Biochemist: The target is an alpha/beta hydrolase fold-3 domain-containing protein from Gossypium.

Target sequence: MNLVGIILTHPYFWGREPVGDEVKNPAVRAEIERIWRLASPTTSGSDDPLINPMDDQSFGRFLACKRVLICVAENDILKYRGWYYSEKLKNSGWDGEVEVMEAEGEEHVFHLSKPCCSNAVAKLKKVAEFMNQGKA

Starting minibinder: GRLRPFFPTVILFSRDESGDEVDGWVVVDIYLDIDEDDPASRRVTVDFEVRENGRLRRTTVDFPISDFREILAALLRGRLPDFFDLDPLDSR

All structures and binding outcomes here come from computational predictions, not measurements. What does the binder mutation L72->P do?

Structural biologist: L72, in the binder's helix, rests against target W36. With proline, computed binding goes down. That contact disappears, the pose shifts, and binder T9 and I11 lose their backbone hydrogen bonds to target T9 and I7. Proline probably distorts the helix, and new contacts around target L38 and A39 do not compensate. Leucine stays.

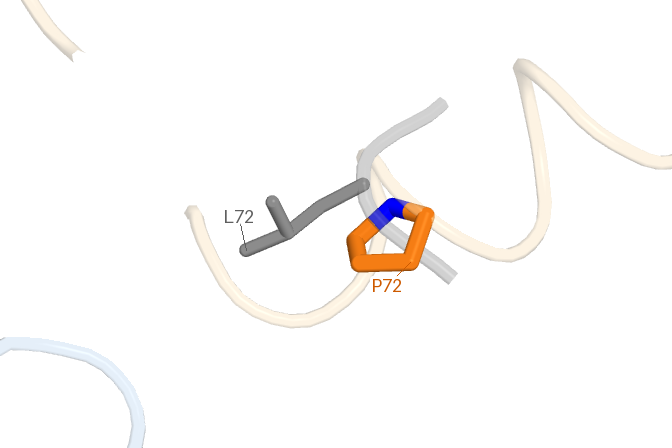
L72->P with the old binder overlaid on the new pose, old side chain gray and new orange; target residues, otherwise blue, are too distant to draw. In every panel, a dashed line is a polar contact in that particular model; a bond that most other predictions lack is treated as absent in the text.

Biochemist: What about I11->V, in the binder's first strand?

Structural biologist: I11 meets target I7 through both backbone hydrogen bonding and packing. The predicted effect is neutral. Valine keeps both interactions, so the extra carbon seems dispensable, but the mutation is not adopted.

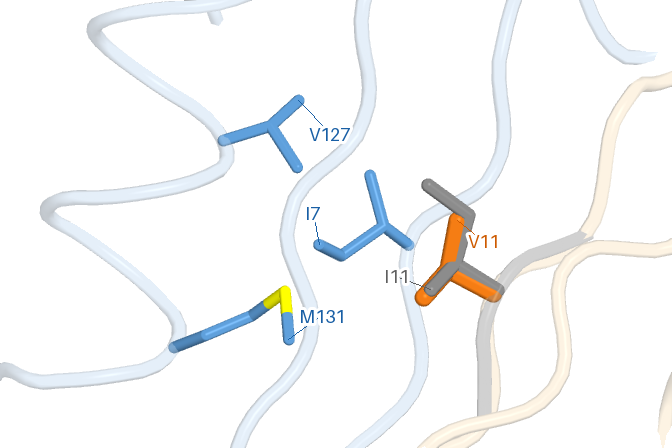
I11->V with target I7, V127 and M131.

Biochemist: And L76->S, in the helix?

Structural biologist: L76 lies against target F13 and L50. Predicted affinity is about the same. Serine gives up those contacts, while binder R42 gains a hydrogen bond to the backbone of target L38. Either the leucine adds little or the changes offset each other. The starting design stands.

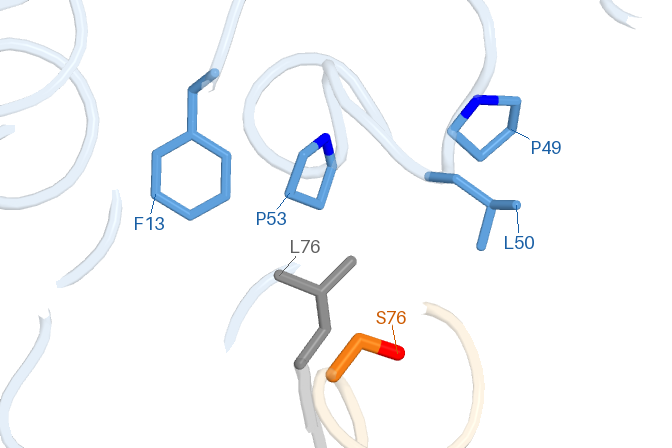
L76->S with target F13, P49, L50 and P53.

Biochemist: How does R69->S fare?

Structural biologist: This helix arginine forms a salt bridge with target D48, hydrogen-bonds to S40 and touches L50. The mutation is expected to hurt. Serine still reaches target S40 and L50, but the salt bridge is gone, which likely explains the drop. Arginine stays.

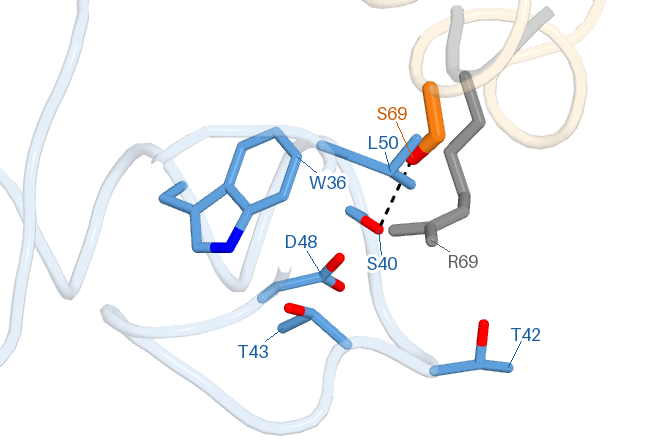
R69->S with target W36, S40, T42, T43, D48 and L50.

Biochemist: What happens with L76->N?

Structural biologist: It replaces the same leucine beside target F13 and L50, and computed binding goes up. Asparagine hydrogen-bonds to the backbone of target L50 and touches P53. Binder R42 also bonds to target L38, but it does so with serine at 76 without a net benefit, so the amide's bond is the likelier cause. This variant becomes the best design so far.

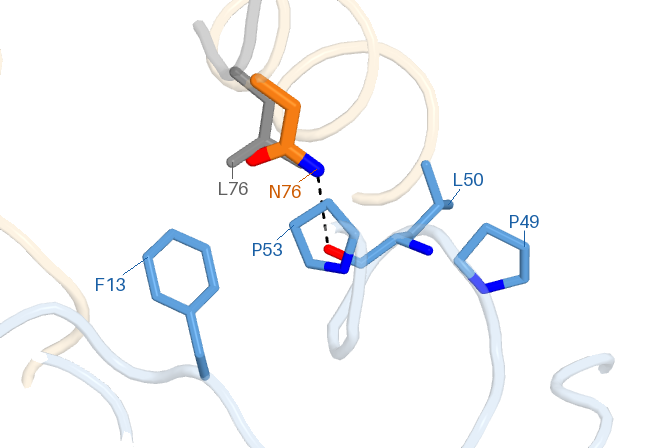
L76->N with target F13, P49, L50 and P53.

Biochemist: On that background, what does S14->A do?

Structural biologist: S14, in the first strand, only grazes target M1 through V4. Computed binding holds level. Alanine settles against target M1 and N2, and binder R15 gains a backbone hydrogen bond with N2. Contacts at this chain end apparently add little, and serine is retained.

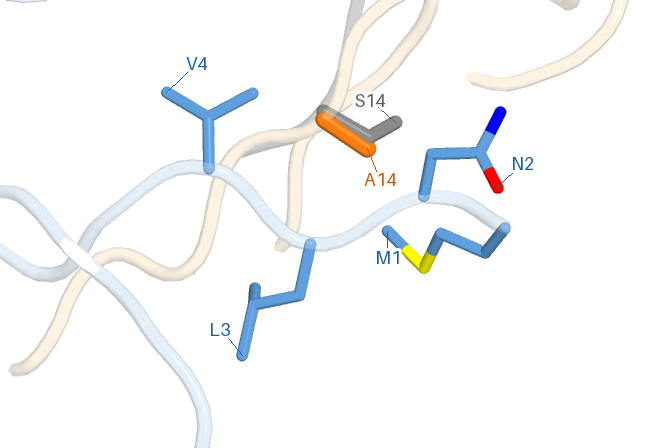
S14->A with target M1, N2, L3 and V4.

Biochemist: And F7->W, at the strand's other end?

Structural biologist: F7 leans on target Y12. The variant is equivalent by the score. Tryptophan keeps that contact and also reaches target W36, but the added surface brings no evident gain, so it is not carried forward.

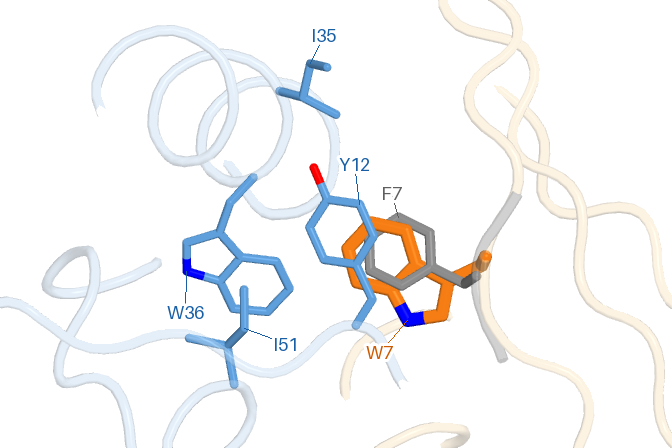
F7->W with target Y12, I35, W36 and I51.

Biochemist: What about N76->F?

Structural biologist: N76 bonds to the backbone of target L50 and touches P53. With phenylalanine, predicted affinity is lower. The ring contacts target L8 and F13 but cannot supply the hydrogen bond, which seems worth more here than hydrophobic bulk. Asparagine stays.

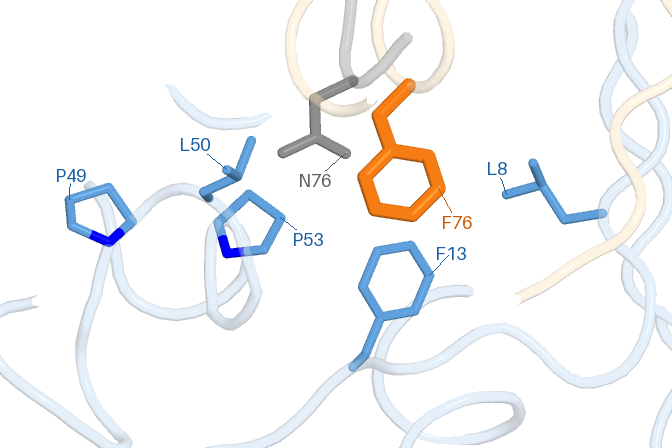
N76->F with target L8, F13, P49, L50 and P53.

Biochemist: How does V10->Y compare?

Structural biologist: V10, in the first strand, sits against target L8. The predicted effect is neutral. Tyrosine spans target I6 as well as L8, yet broader coverage here appears unnecessary. Valine remains.

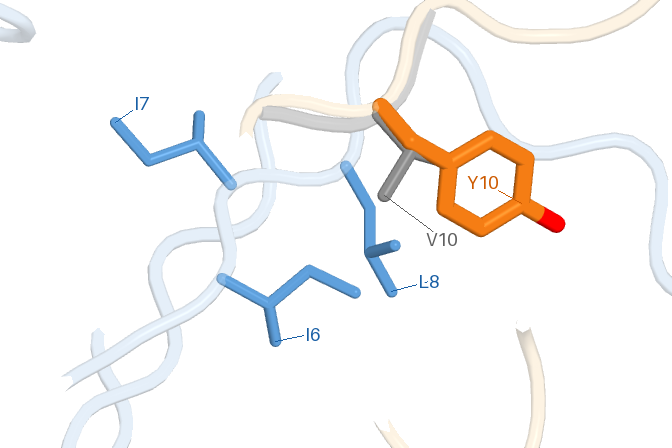
V10->Y with target I6, I7 and L8.

Biochemist: And F7->L?

Structural biologist: This removes the ring next to target Y12, and predicted affinity is essentially unchanged. Leucine still meets Y12, suggesting that the contact does not require an aromatic partner. The binder keeps F7.

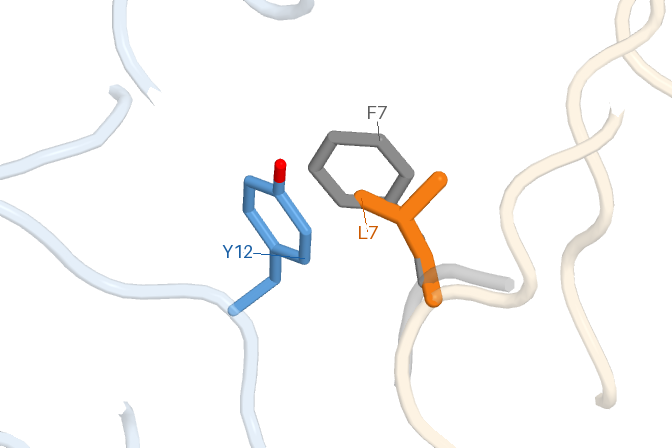
F7->L with target Y12.

Biochemist: What does E70->D do?

Structural biologist: E70 is in the helix and has no lasting contact with the target. Computed binding stays about the same. Aspartate keeps the charge and makes no regular contact either, so the interface probably feels little difference. It is not adopted.

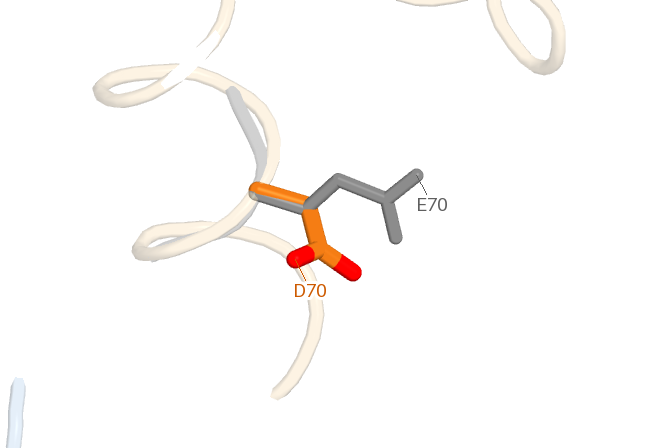
E70->D, with no target residue near enough to draw.

Biochemist: What about P8->S?

Structural biologist: P8, in the first strand, rests on target P11. The variant is superior by the score. Serine itself only brushes target T9 through Y12, but binder T9 now nestles against target T9 and binder L32 reaches target A39, while binder P5 leaves target I35. Removing proline frees the backbone and restores its amide hydrogen, which may let the strand seat better. The best design so far now carries S8 and N76.

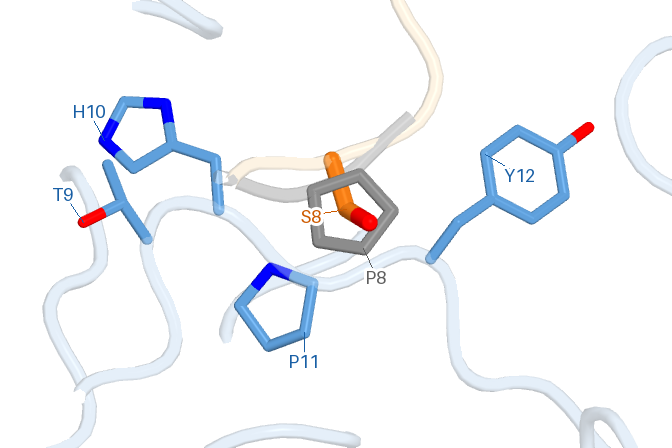
P8->S with target T9, H10, P11 and Y12.

Biochemist: From there, how does W25->V fare?

Structural biologist: W25, in the second strand, touches target M131. The predicted effect is neutral. Valine maintains the contact, so a large ring seems unnecessary, though tryptophan stays in the design.

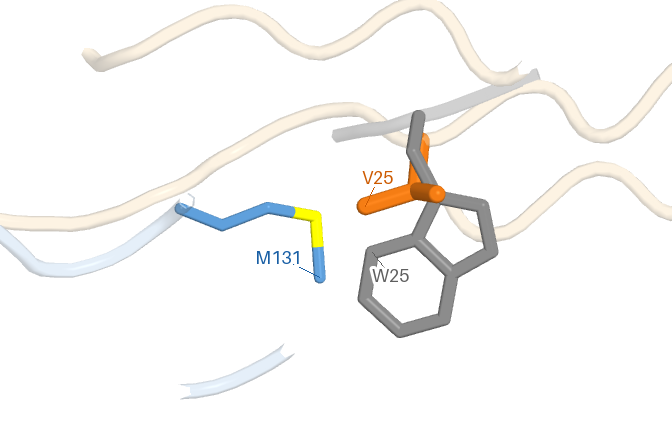
W25->V with target M131.

Biochemist: And I34->L?

Structural biologist: I34 sits in a binder loop against the target's helical L38 and A39. The mutation is expected neither to help nor to hurt. Leucine covers the same residues, and binder P5 regains target I35. Either branching pattern appears to fit, and isoleucine is kept.

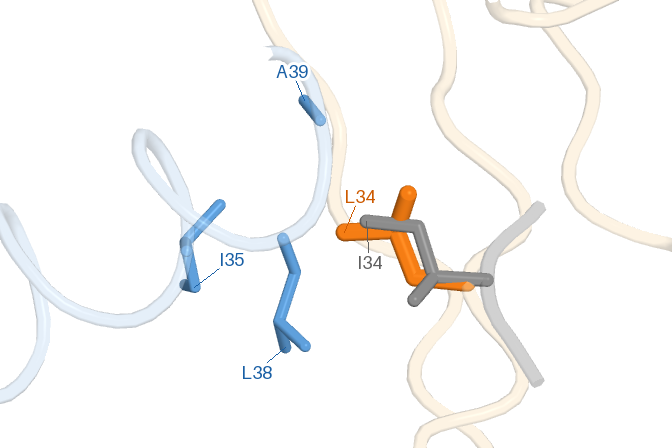
I34->L with target I35, L38 and A39.

Biochemist: What happens with L12->F?

Structural biologist: L12, in the first strand, lies across target L3 and I6. Computed binding hardly moves. Phenylalanine meets the same partners, presumably doing the same hydrophobic job. Leucine remains.

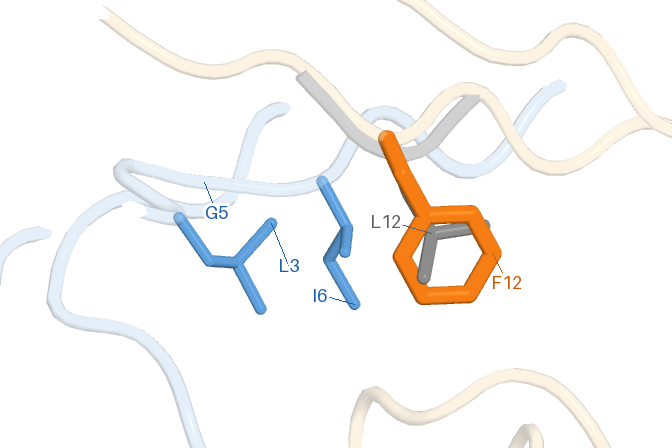
L12->F with target L3, G5 and I6.

Biochemist: What about E17->D?

Structural biologist: E17 is a loop residue without a consistent target partner. The variant is comparable by the score. Aspartate just skims target N2, probably too lightly to matter, and is not carried forward.

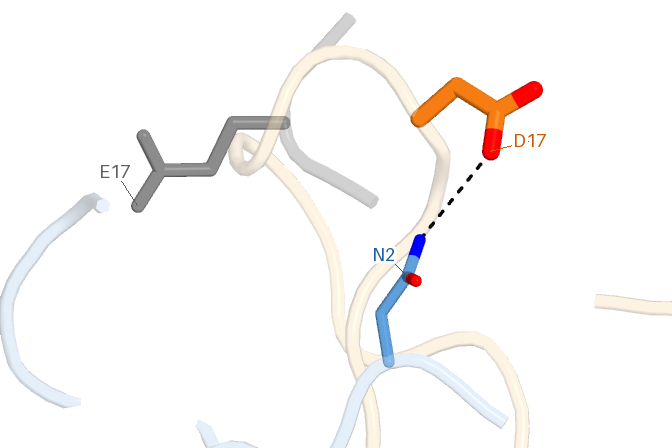
E17->D with target N2, the old binder overlaid on the new pose.

Biochemist: How does V10->F compare?

Structural biologist: The valine still contacts target L8, and replacing it leaves predicted affinity about level. Phenylalanine keeps that contact, while binder S8 gains a hydrogen bond to the backbone of target Y12. The contacts do not explain why this brings no gain. Valine stays.

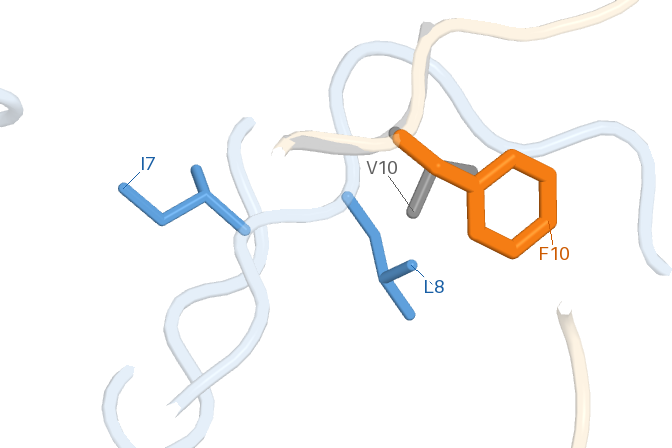
V10->F with target I7 and L8.

Biochemist: And N76->S?

Structural biologist: N76 holds its hydrogen bond to the backbone of target L50. The predicted effect is negative. Serine loses the bond and has only a glancing contact with target L63. It is probably too short, so polarity alone is not enough, which also fits serine merely matching leucine earlier. Asparagine is retained.

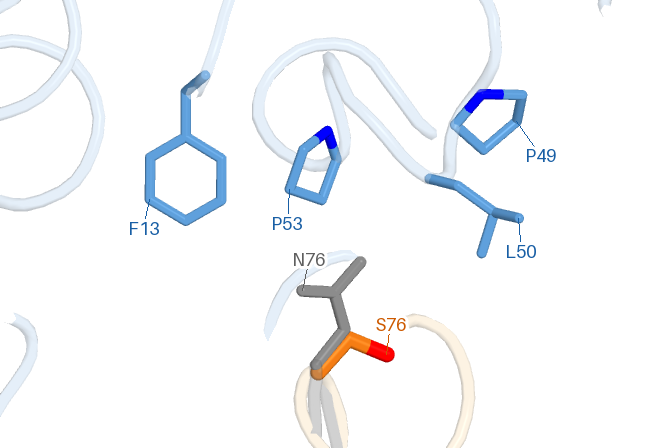
N76->S with target F13, P49, L50 and P53.

Biochemist: What does V10->S do?

Structural biologist: It removes the hydrophobic side chain facing target L8, and computed binding is about unchanged. Serine makes only faint contact with target I6, I7 and L8. Since tyrosine and phenylalanine are also tolerated, the neighboring backbone pairing likely matters more than this side chain. Valine is kept.

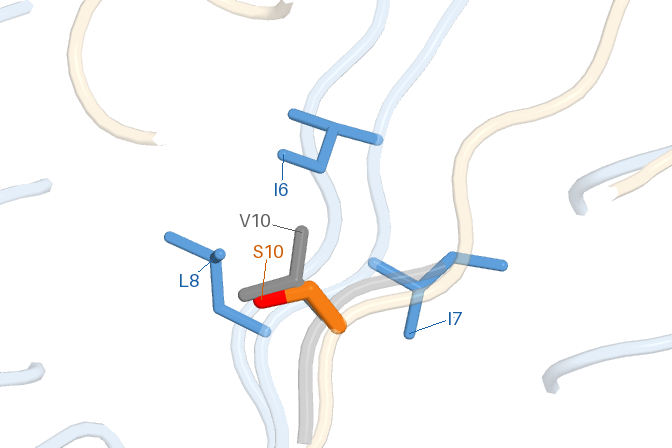
V10->S with target I6, I7 and L8.

Biochemist: Which design is best overall?

Structural biologist: The one combining L76->N and P8->S, whose predicted affinity is far higher than the starting design's and whose interface is modelled with confidence.

Final sequence: GRLRPFFSTVILFSRDESGDEVDGWVVVDIYLDIDEDDPASRRVTVDFEVRENGRLRRTTVDFPISDFREILAALNRGRLPDFFDLDPLDSR

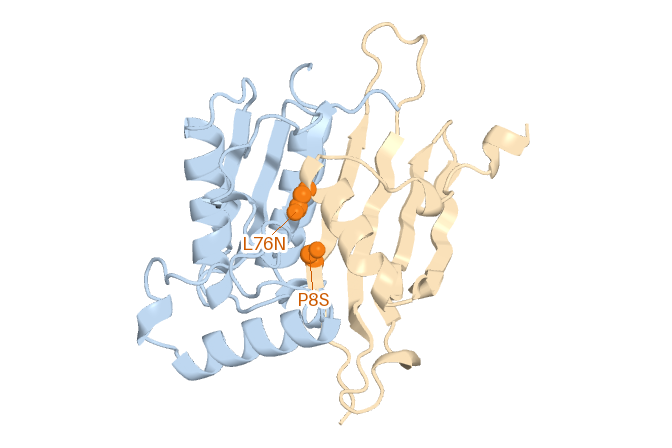
The final complex, with the target pale blue, the binder pale orange, and the side chains from P8->S and L76->N as orange spheres.

Biochemist: So what does this target want from a binder?

Structural biologist: The predictions favor a strand paired with the target's own strand, together with a helix lying against the region around target W36, A39 and L50.

Along the strand, binder T9, I11 and F13 make backbone hydrogen bonds to target T9, I7, V4 and G5, and serine is favored over proline at position 8. Other tested side chains there are forgiving. Positions 7, 11 and 12 accept alternative hydrophobic residues, and position 10 accepts serine as well as aromatic rings. Binder F13 also reaches target F130 and M131, F6 meets target V109 and L112, and F68 meets target W36 and A39, while binder E36 forms a salt bridge with target R34. No variant tests those residues, so their importance is inferred from the structure alone.

The helix is more selective. The predictions favor arginine at 69 to pair with target D48, leucine at 72 against target W36, and asparagine at 76 to hydrogen-bond with the backbone of target L50. They argue against putting proline at 72, giving up the salt bridge at 69, or trading the amide at 76 for a short polar or hydrophobic side chain. Simply enlarging the side chains at 7, 10 or 12 is not expected to help.